The target is a YbaB/EbfC family DNA-binding protein from Deinococcus.

Target sequence: MDLQEAQSAFESAFNAQQHGREGLNVAAQVSGGTFQVSVRFQDVDTERGFDVVAEPLASEHRSGEQLGQEVAEVVKRELMYGQLPARDEQGDFRRIVV

Starting minibinder sequence: SNERKVKAFFPIPREGIDLARLLERLREELRGFDVDLYIVPAGKSPDGSYLYIEVIIWFEEDEEEEVAREVTKIVREFIDENANQ

Predicted starting complex, target first:
């Protein structure tokens, strides 16, 4: 699996639909063999958001393009329909695993 | 110990996934690790097309990353197996 391909596919799929809004930051990265997208929204007093994480071993049956598109769909649905949570009691954002 | 709690949300494409059986499988597959595992139903996706479950893992120490990876694998396999009925 080519995780750089997943990152490119995510960015292409996500940017094509123009989901930007003021205060929203969406960053895709590949680090340590893991593909992760962080979503952050800065409310006046509170940073809100979540992470979508794809583990390579659990994803070996998907192409990088498929993985990137699937992650983009999860992010889009959470942004369109979901509530952006604040950090939990340990200081962590919600982690969605695909 | 300095116990760490890790929470992971998994989208479940079907209502009626047997969470007790998933928990049993997780505990069996992870018997070699010193962890406690819990599964919590976490509501439906905003458009109702998925369920979410939250898997909560309490770790004793240095195995956190390996256990989280194994949990992810087991949960994904279970979902895939049960999605086809």
């Amino acid at each position: 699996m080519d995780l750089q391909e997943a990152q490119s596919a995510f960015e292409s799929a996500f940017n094509a639909q123009q989901h930007g809004r003021e205060g929203l930051n969406v960053a895709a990265q590949v680090s340590g063999g893991t593909f992760q997208v962080s979503v952050r929204f800065q409310d006046v007093d509170t940073e809100r958001g979540f992470d979508v994480v794809a583990e390579p071993l659990a994803s070996e049956h998907r192409s990088g393009e498929q993985l990137g598109q699937e992650v983009a769909e999860v992010v889009k649905r959470e942004l369109m329909y979901g509530q952006l949570p604040a950090r939990d009691e340990q200081g962590d954002f919600r982690r969605i695993v695909v | 110990s300095n116990e760490r709690k890790v929470k992971a949300f998994f989208p479940i494409p079907r209502e009626g996934i047997d969470l007790a059986r998933l928990l049993e499988r997780l505990r069996e597959e992870l018997r070699g690790f010193d962890v406690d595992l819990y599964i919590v139903p976490a509501g439906k996706s905003p458009d109702g097309s998925y369920l979410y479950i939250e898997v909560i893992i309490w770790f004793e120490e240095d195995e956190e990353e390996e256990v989280a990876r194994e949990v992810t694998k087991i949960v994904r396999e279970f979902i895939d197996e049960n999605a086809n009925q």

All structures and binding effects here are computed estimates that experiments would have to confirm.

The first candidate carries F9I, in the binder's first strand, and shows essentially unchanged predicted binding. Neither it nor the starting design can be placed reliably on the target, so there are no contacts by which to compare the aromatic ring with the branched side chain. The starting design remains the baseline.

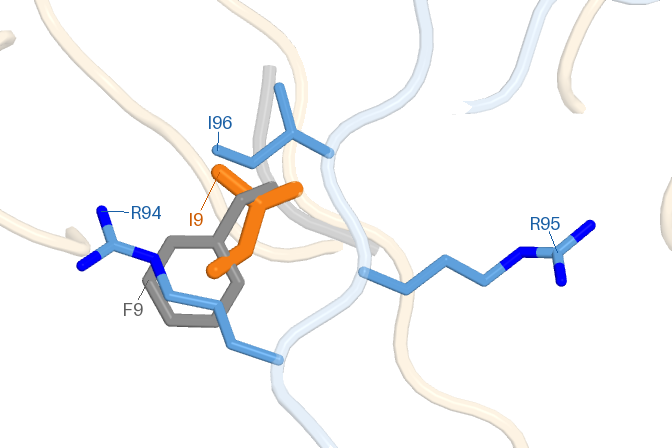
F9I is shown with the old side chain in gray, the new one in orange, and target R94, R95 and I96 in blue. Each close-up shows one of several predicted models, with close polar atoms joined by dashes; only those that persist from model to model count as bonds in the text.

Carrying K5E, the modelled complex appears less stable than the baseline. The edit turns a positive charge on the first strand into a negative one, but with the binding geometry uncertain before and after, no particular contact explains the loss. The binder keeps K5.

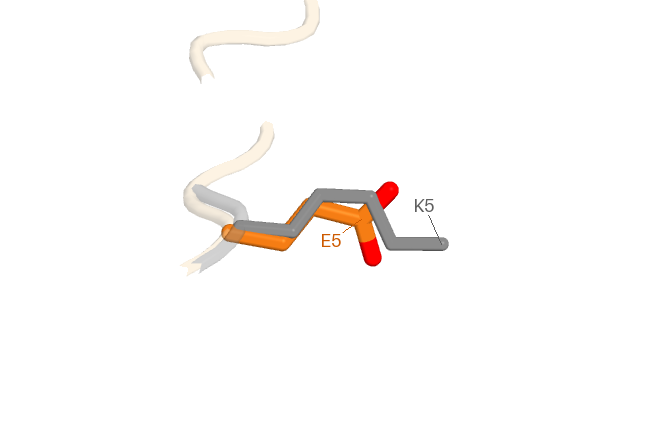
K5E is shown with the old binder laid onto the new pose and no target residue near enough to draw.

Against the baseline, the Y50E candidate wins on predicted affinity by a wide margin. The binder now takes a well-defined position, in which E50, on a loop, forms a salt bridge with R77 on a target helix. Glutamate offers arginine a negative charge that tyrosine lacks, and this pairing probably helps anchor the complex. Y50E enters the baseline.

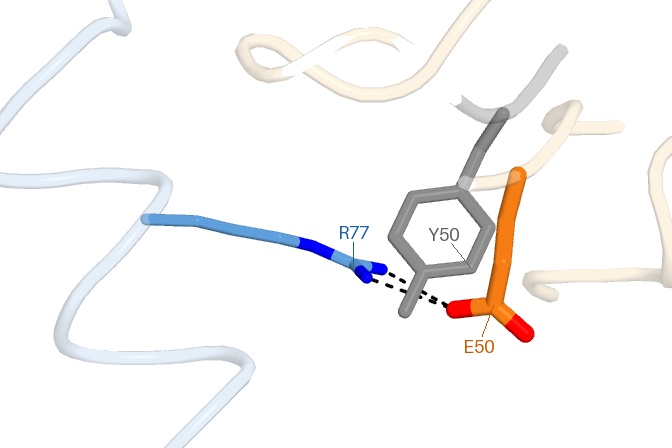
Y50E is shown beside target R77.

When K5E, R76F and D80H are present together, the binder's hold is expected to loosen greatly. In the baseline, K5 forms a salt bridge with target E89 and a backbone hydrogen bond to Q90. On the binder's second helix, R76 rests against target V98, near the like charge of R62, while D80 grazes target H61. The candidate has no dependable placement. A glutamate facing E89 could be repelled, but the loss cannot be assigned to any one edit, and all three are dropped.

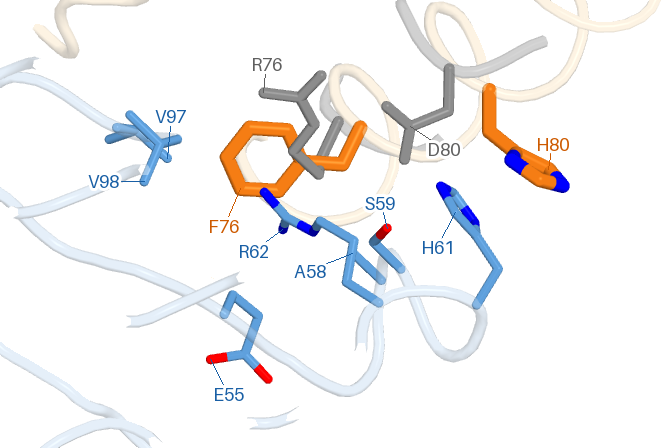
R76F and D80H are laid onto the earlier pose, near target residues including H61, R62 and V98.

K7Q renders the binder far less potent in predicted binding. K7, on the first strand, forms salt bridges with D88 and E89 in a target loop, and with glutamine the complex becomes poorly defined. Glutamine is polar and fairly long but neutral, which suggests that this acidic patch needs the positive charge itself. K7 stays.

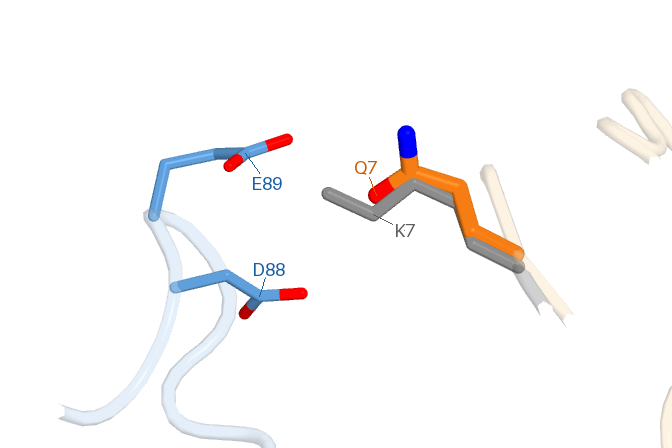
K7Q is laid onto the earlier pose beside target D88 and E89.

The F9W candidate shows about the same computed binding as the baseline. Either ring lies against target R94 and I96, while the backbone at this position hydrogen-bonds to that of target R95 and V97, as neighbouring strands do in a sheet. Binder Y52 also gains contact with target I96. The larger ring seems to fit without a clear benefit, so the baseline is unchanged.

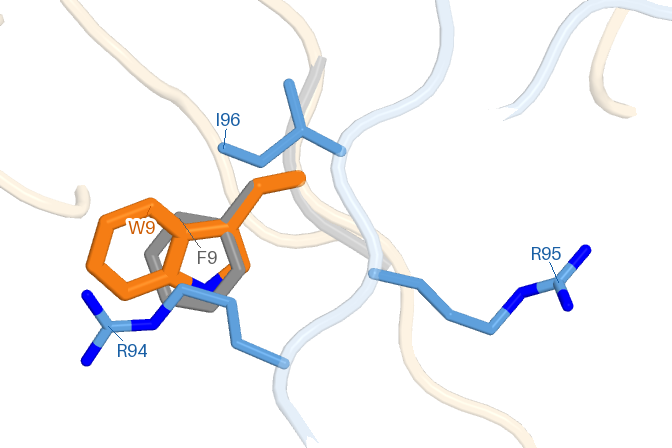
F9W is shown with target R94, R95 and I96.

With R76M, the predicted complex appears much less stable than the baseline. Methionine might have kept the packing against target V98 while removing a positive charge near target R62, yet the binder no longer settles into a reliable position. The baseline contacts do not explain this well, a reminder that a seemingly awkward charge is not always safe to remove. R76 is retained.

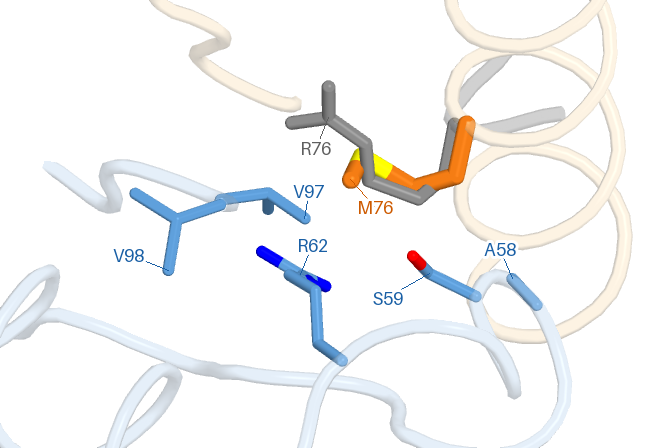
R76M is laid onto the earlier pose near target A58, S59, R62, V97 and V98.

The A8L candidate beats the baseline on predicted affinity. Alanine, in the first strand, only just reaches target R95 and V97, whereas leucine packs against both. Binder Y52 also gains packing with target I96, and binder T72 with V97. The longer nonpolar side chain probably fills space that a methyl group leaves open along the target strand. A8L joins Y50E in the baseline.

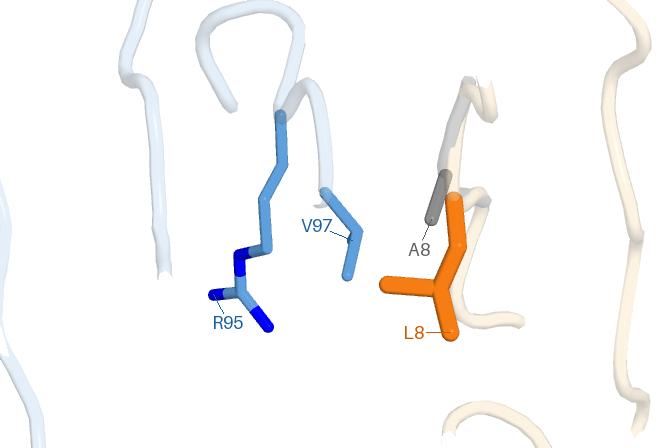
A8L is shown with target R95 and V97.

Once F10L is present, the binder's hold is predicted to loosen sharply. F10, also in the first strand, sits against target V97, and the leucine candidate finds no convincing fit. Both side chains are hydrophobic, so the size or flat shape of the ring may be what matters, either at V97 or in supporting the binder's own strand. F10 stays.

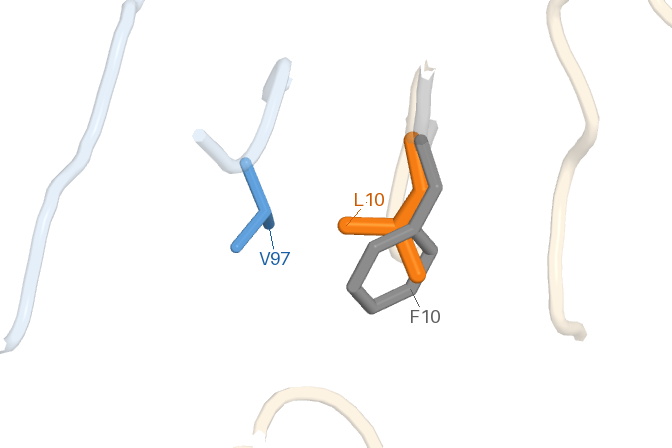
F10L is laid onto the earlier pose beside target V97.

R76D is predicted to make the binder much less potent at binding. The binder adopts a different orientation, and the short, acidic D76 makes no lasting contact with the target, giving up arginine's packing against V98. Although target R62 is close to this position in the baseline, reversing the charge produces no salt bridge to it. The edit is discarded.

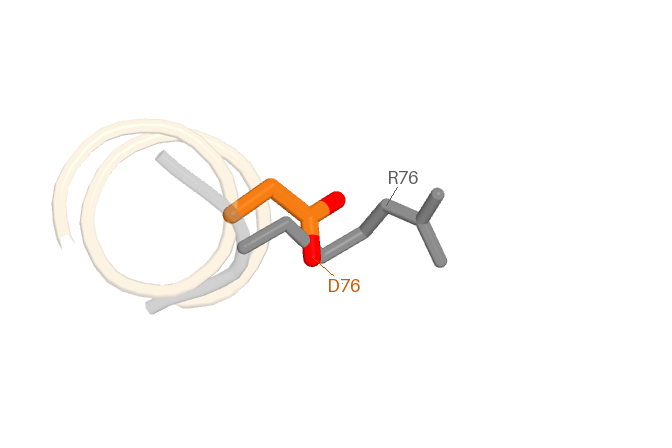
R76D is shown with the old binder laid onto the new pose and no target residue within drawing range.

The E50Y candidate, which restores the starting residue, shows reduced predicted binding. The salt bridge to target R77 gives way to glancing contacts with V74, R77 and E78. Binder S45 and Y52 lose their packing and hydrogen bond, respectively, with R77, and contacts along the second helix shift. Binder D47 picks up a salt bridge with R77, but apparently cannot compensate. The baseline keeps E50.

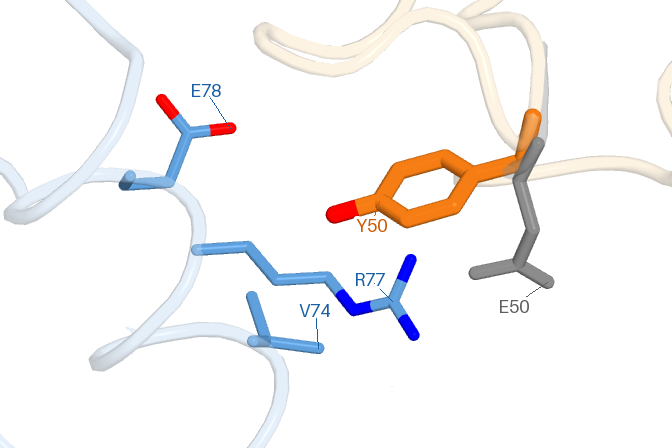
E50Y is shown with target V74, R77 and E78.

Carrying F9P, the modelled complex appears far less stable than the baseline. No reliable arrangement replaces the one in which F9 lies against target R94 and I96 and pairs its backbone with R95 and V97. Proline has no amide hydrogen to donate and tends to distort strands. That would explain why it fares badly where isoleucine and tryptophan, with ordinary backbones, make little difference. F9P is dropped.

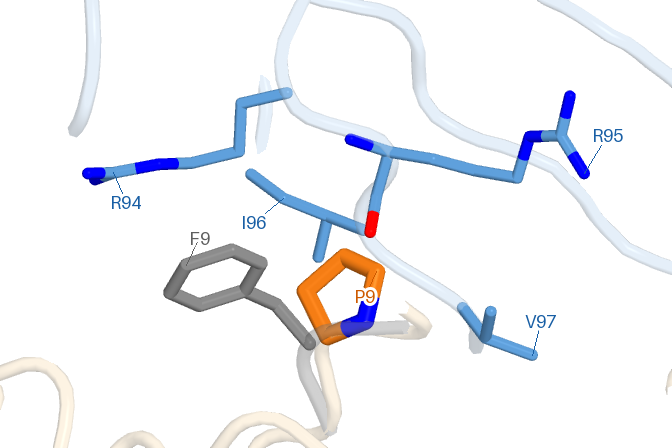
F9P is laid onto the earlier pose alongside target R94, R95, I96 and V97.

Against the baseline, the E50Q candidate loses on computed affinity. Glutamine only brushes target R77. Binder S45 and Y52 again lose their interactions with that arginine, and binder P46 leaves target G82, although binder D47 gains contact with target M80. Because glutamine has nearly the shape of glutamate, this comparison points to the negative charge as the useful feature. E50 remains.

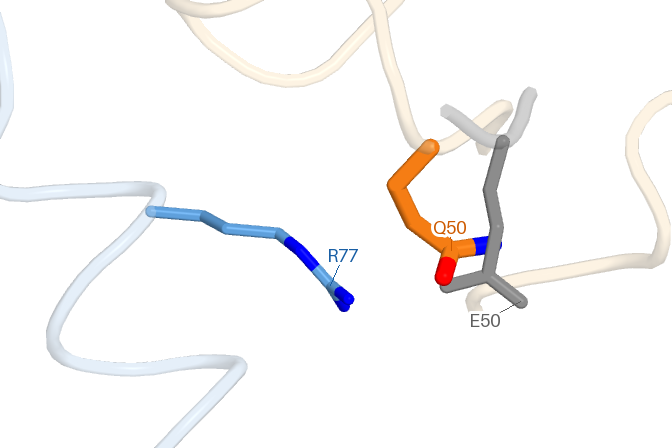
E50Q is shown beside target R77.

With P11L in place, the binder's grip is expected to weaken greatly. P11, in the first strand, makes only light contact with target R77, I96 and V97, yet leucine leaves the binder's position uncertain. Such slight contacts hardly account for the loss; proline may instead set the local backbone shape, or leucine may be too bulky. P11 is kept.

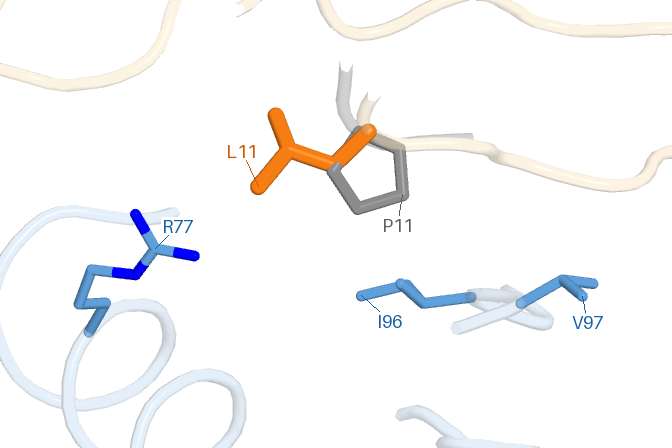
P11L is shown with target R77, I96 and V97.

E50W renders the binder less potent in modelled binding. Tryptophan packs against target V74 and R77 but cannot form glutamate's salt bridge. As with tyrosine, binder D47 pairs with R77 while S45 and Y52 lose their hold on it. Binder R76 gains contact with target A58, and binder K73 loses target L57. Added bulk seems a poor substitute for charge here, and E50 stays.

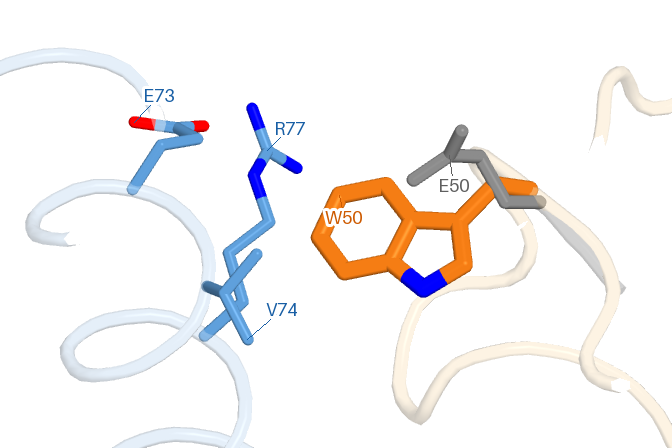
E50W is shown with target E73, V74 and R77.

The candidate combining F9W, A68V and D80E shows improved predicted binding. W9 preserves the packing with target R94 and I96 and the backbone pairing with R95 and V97. On the second helix, neither A68 nor D80 has a persistent target contact in the baseline; now V68 lightly touches target R95, and E80 sits near the like charge of target E60. These contacts offer no clear explanation. F9W alone ties on an earlier baseline and the other edits are not tested singly, so the gain belongs to the set. All three are carried forward.

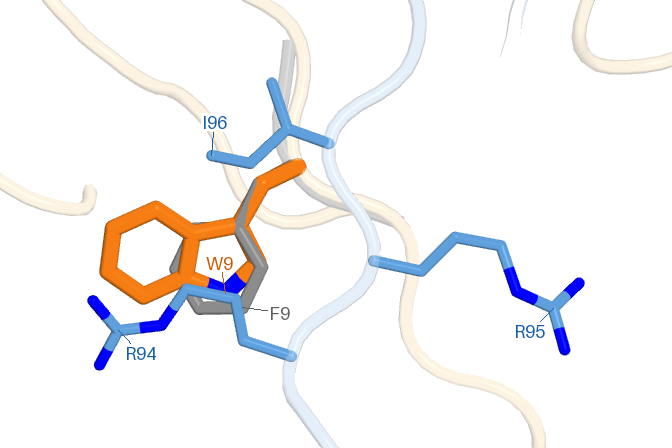
F9W, one of this candidate's edits, is shown with target R94, R95 and I96.

The best design overall carries A8L, F9W, Y50E, A68V and D80E. It has a confidently modelled interface and is predicted to bind far better than the starting design.

Final sequence: SNERKVKLWFPIPREGIDLARLLERLREELRGFDVDLYIVPAGKSPDGSELYIEVIIWFEEDEEEEVVREVTKIVREFIEENANQ

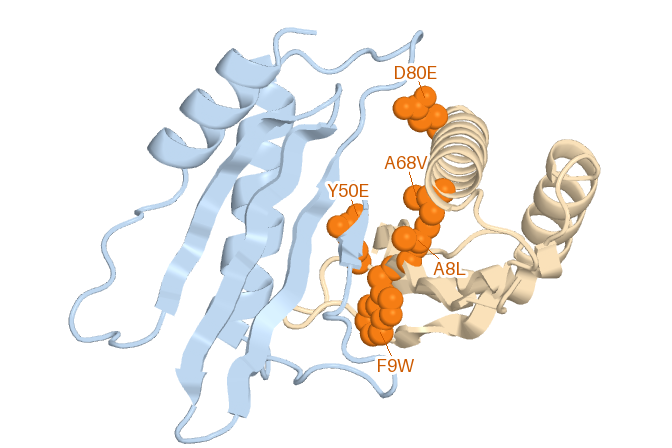
The whole final complex is shown with the target in pale blue, the binder in pale orange, and side chains that differ from the start as orange spheres.

Against this target, the predictions favor a binder whose first strand pairs with the target backbone at R95 and V97 and covers that stretch with nonpolar side chains. Leucine does better than alanine at binder position 8, phenylalanine or tryptophan suits position 9, and F10 and P11 are both preferred to leucine. Proline should be kept out of position 9. Earlier in the strand, the predictions favor lysines at positions 5 and 7, facing the acidic loop that holds target D88 and E89, over glutamate at 5 or glutamine at 7.

At the target helix, they favor glutamate at binder position 50 to pair with R77, supported by binder S45, P46, D47, S49 and Y52. Neutral replacements at 50 fare worse, whether aromatic or similar in shape.

On the binder's second helix, R69 pairs with target E55, while T72 and K73 lie against target V97 and L57, respectively, though none of these positions is tested by an edit. V68 and E80 are supported only in combination with W9. The predictions strongly favor arginine at position 76, which in the final model packs against target L57 and V98 and forms a salt bridge with E60. Despite the nearby charge of target R62, methionine and aspartate are best avoided there.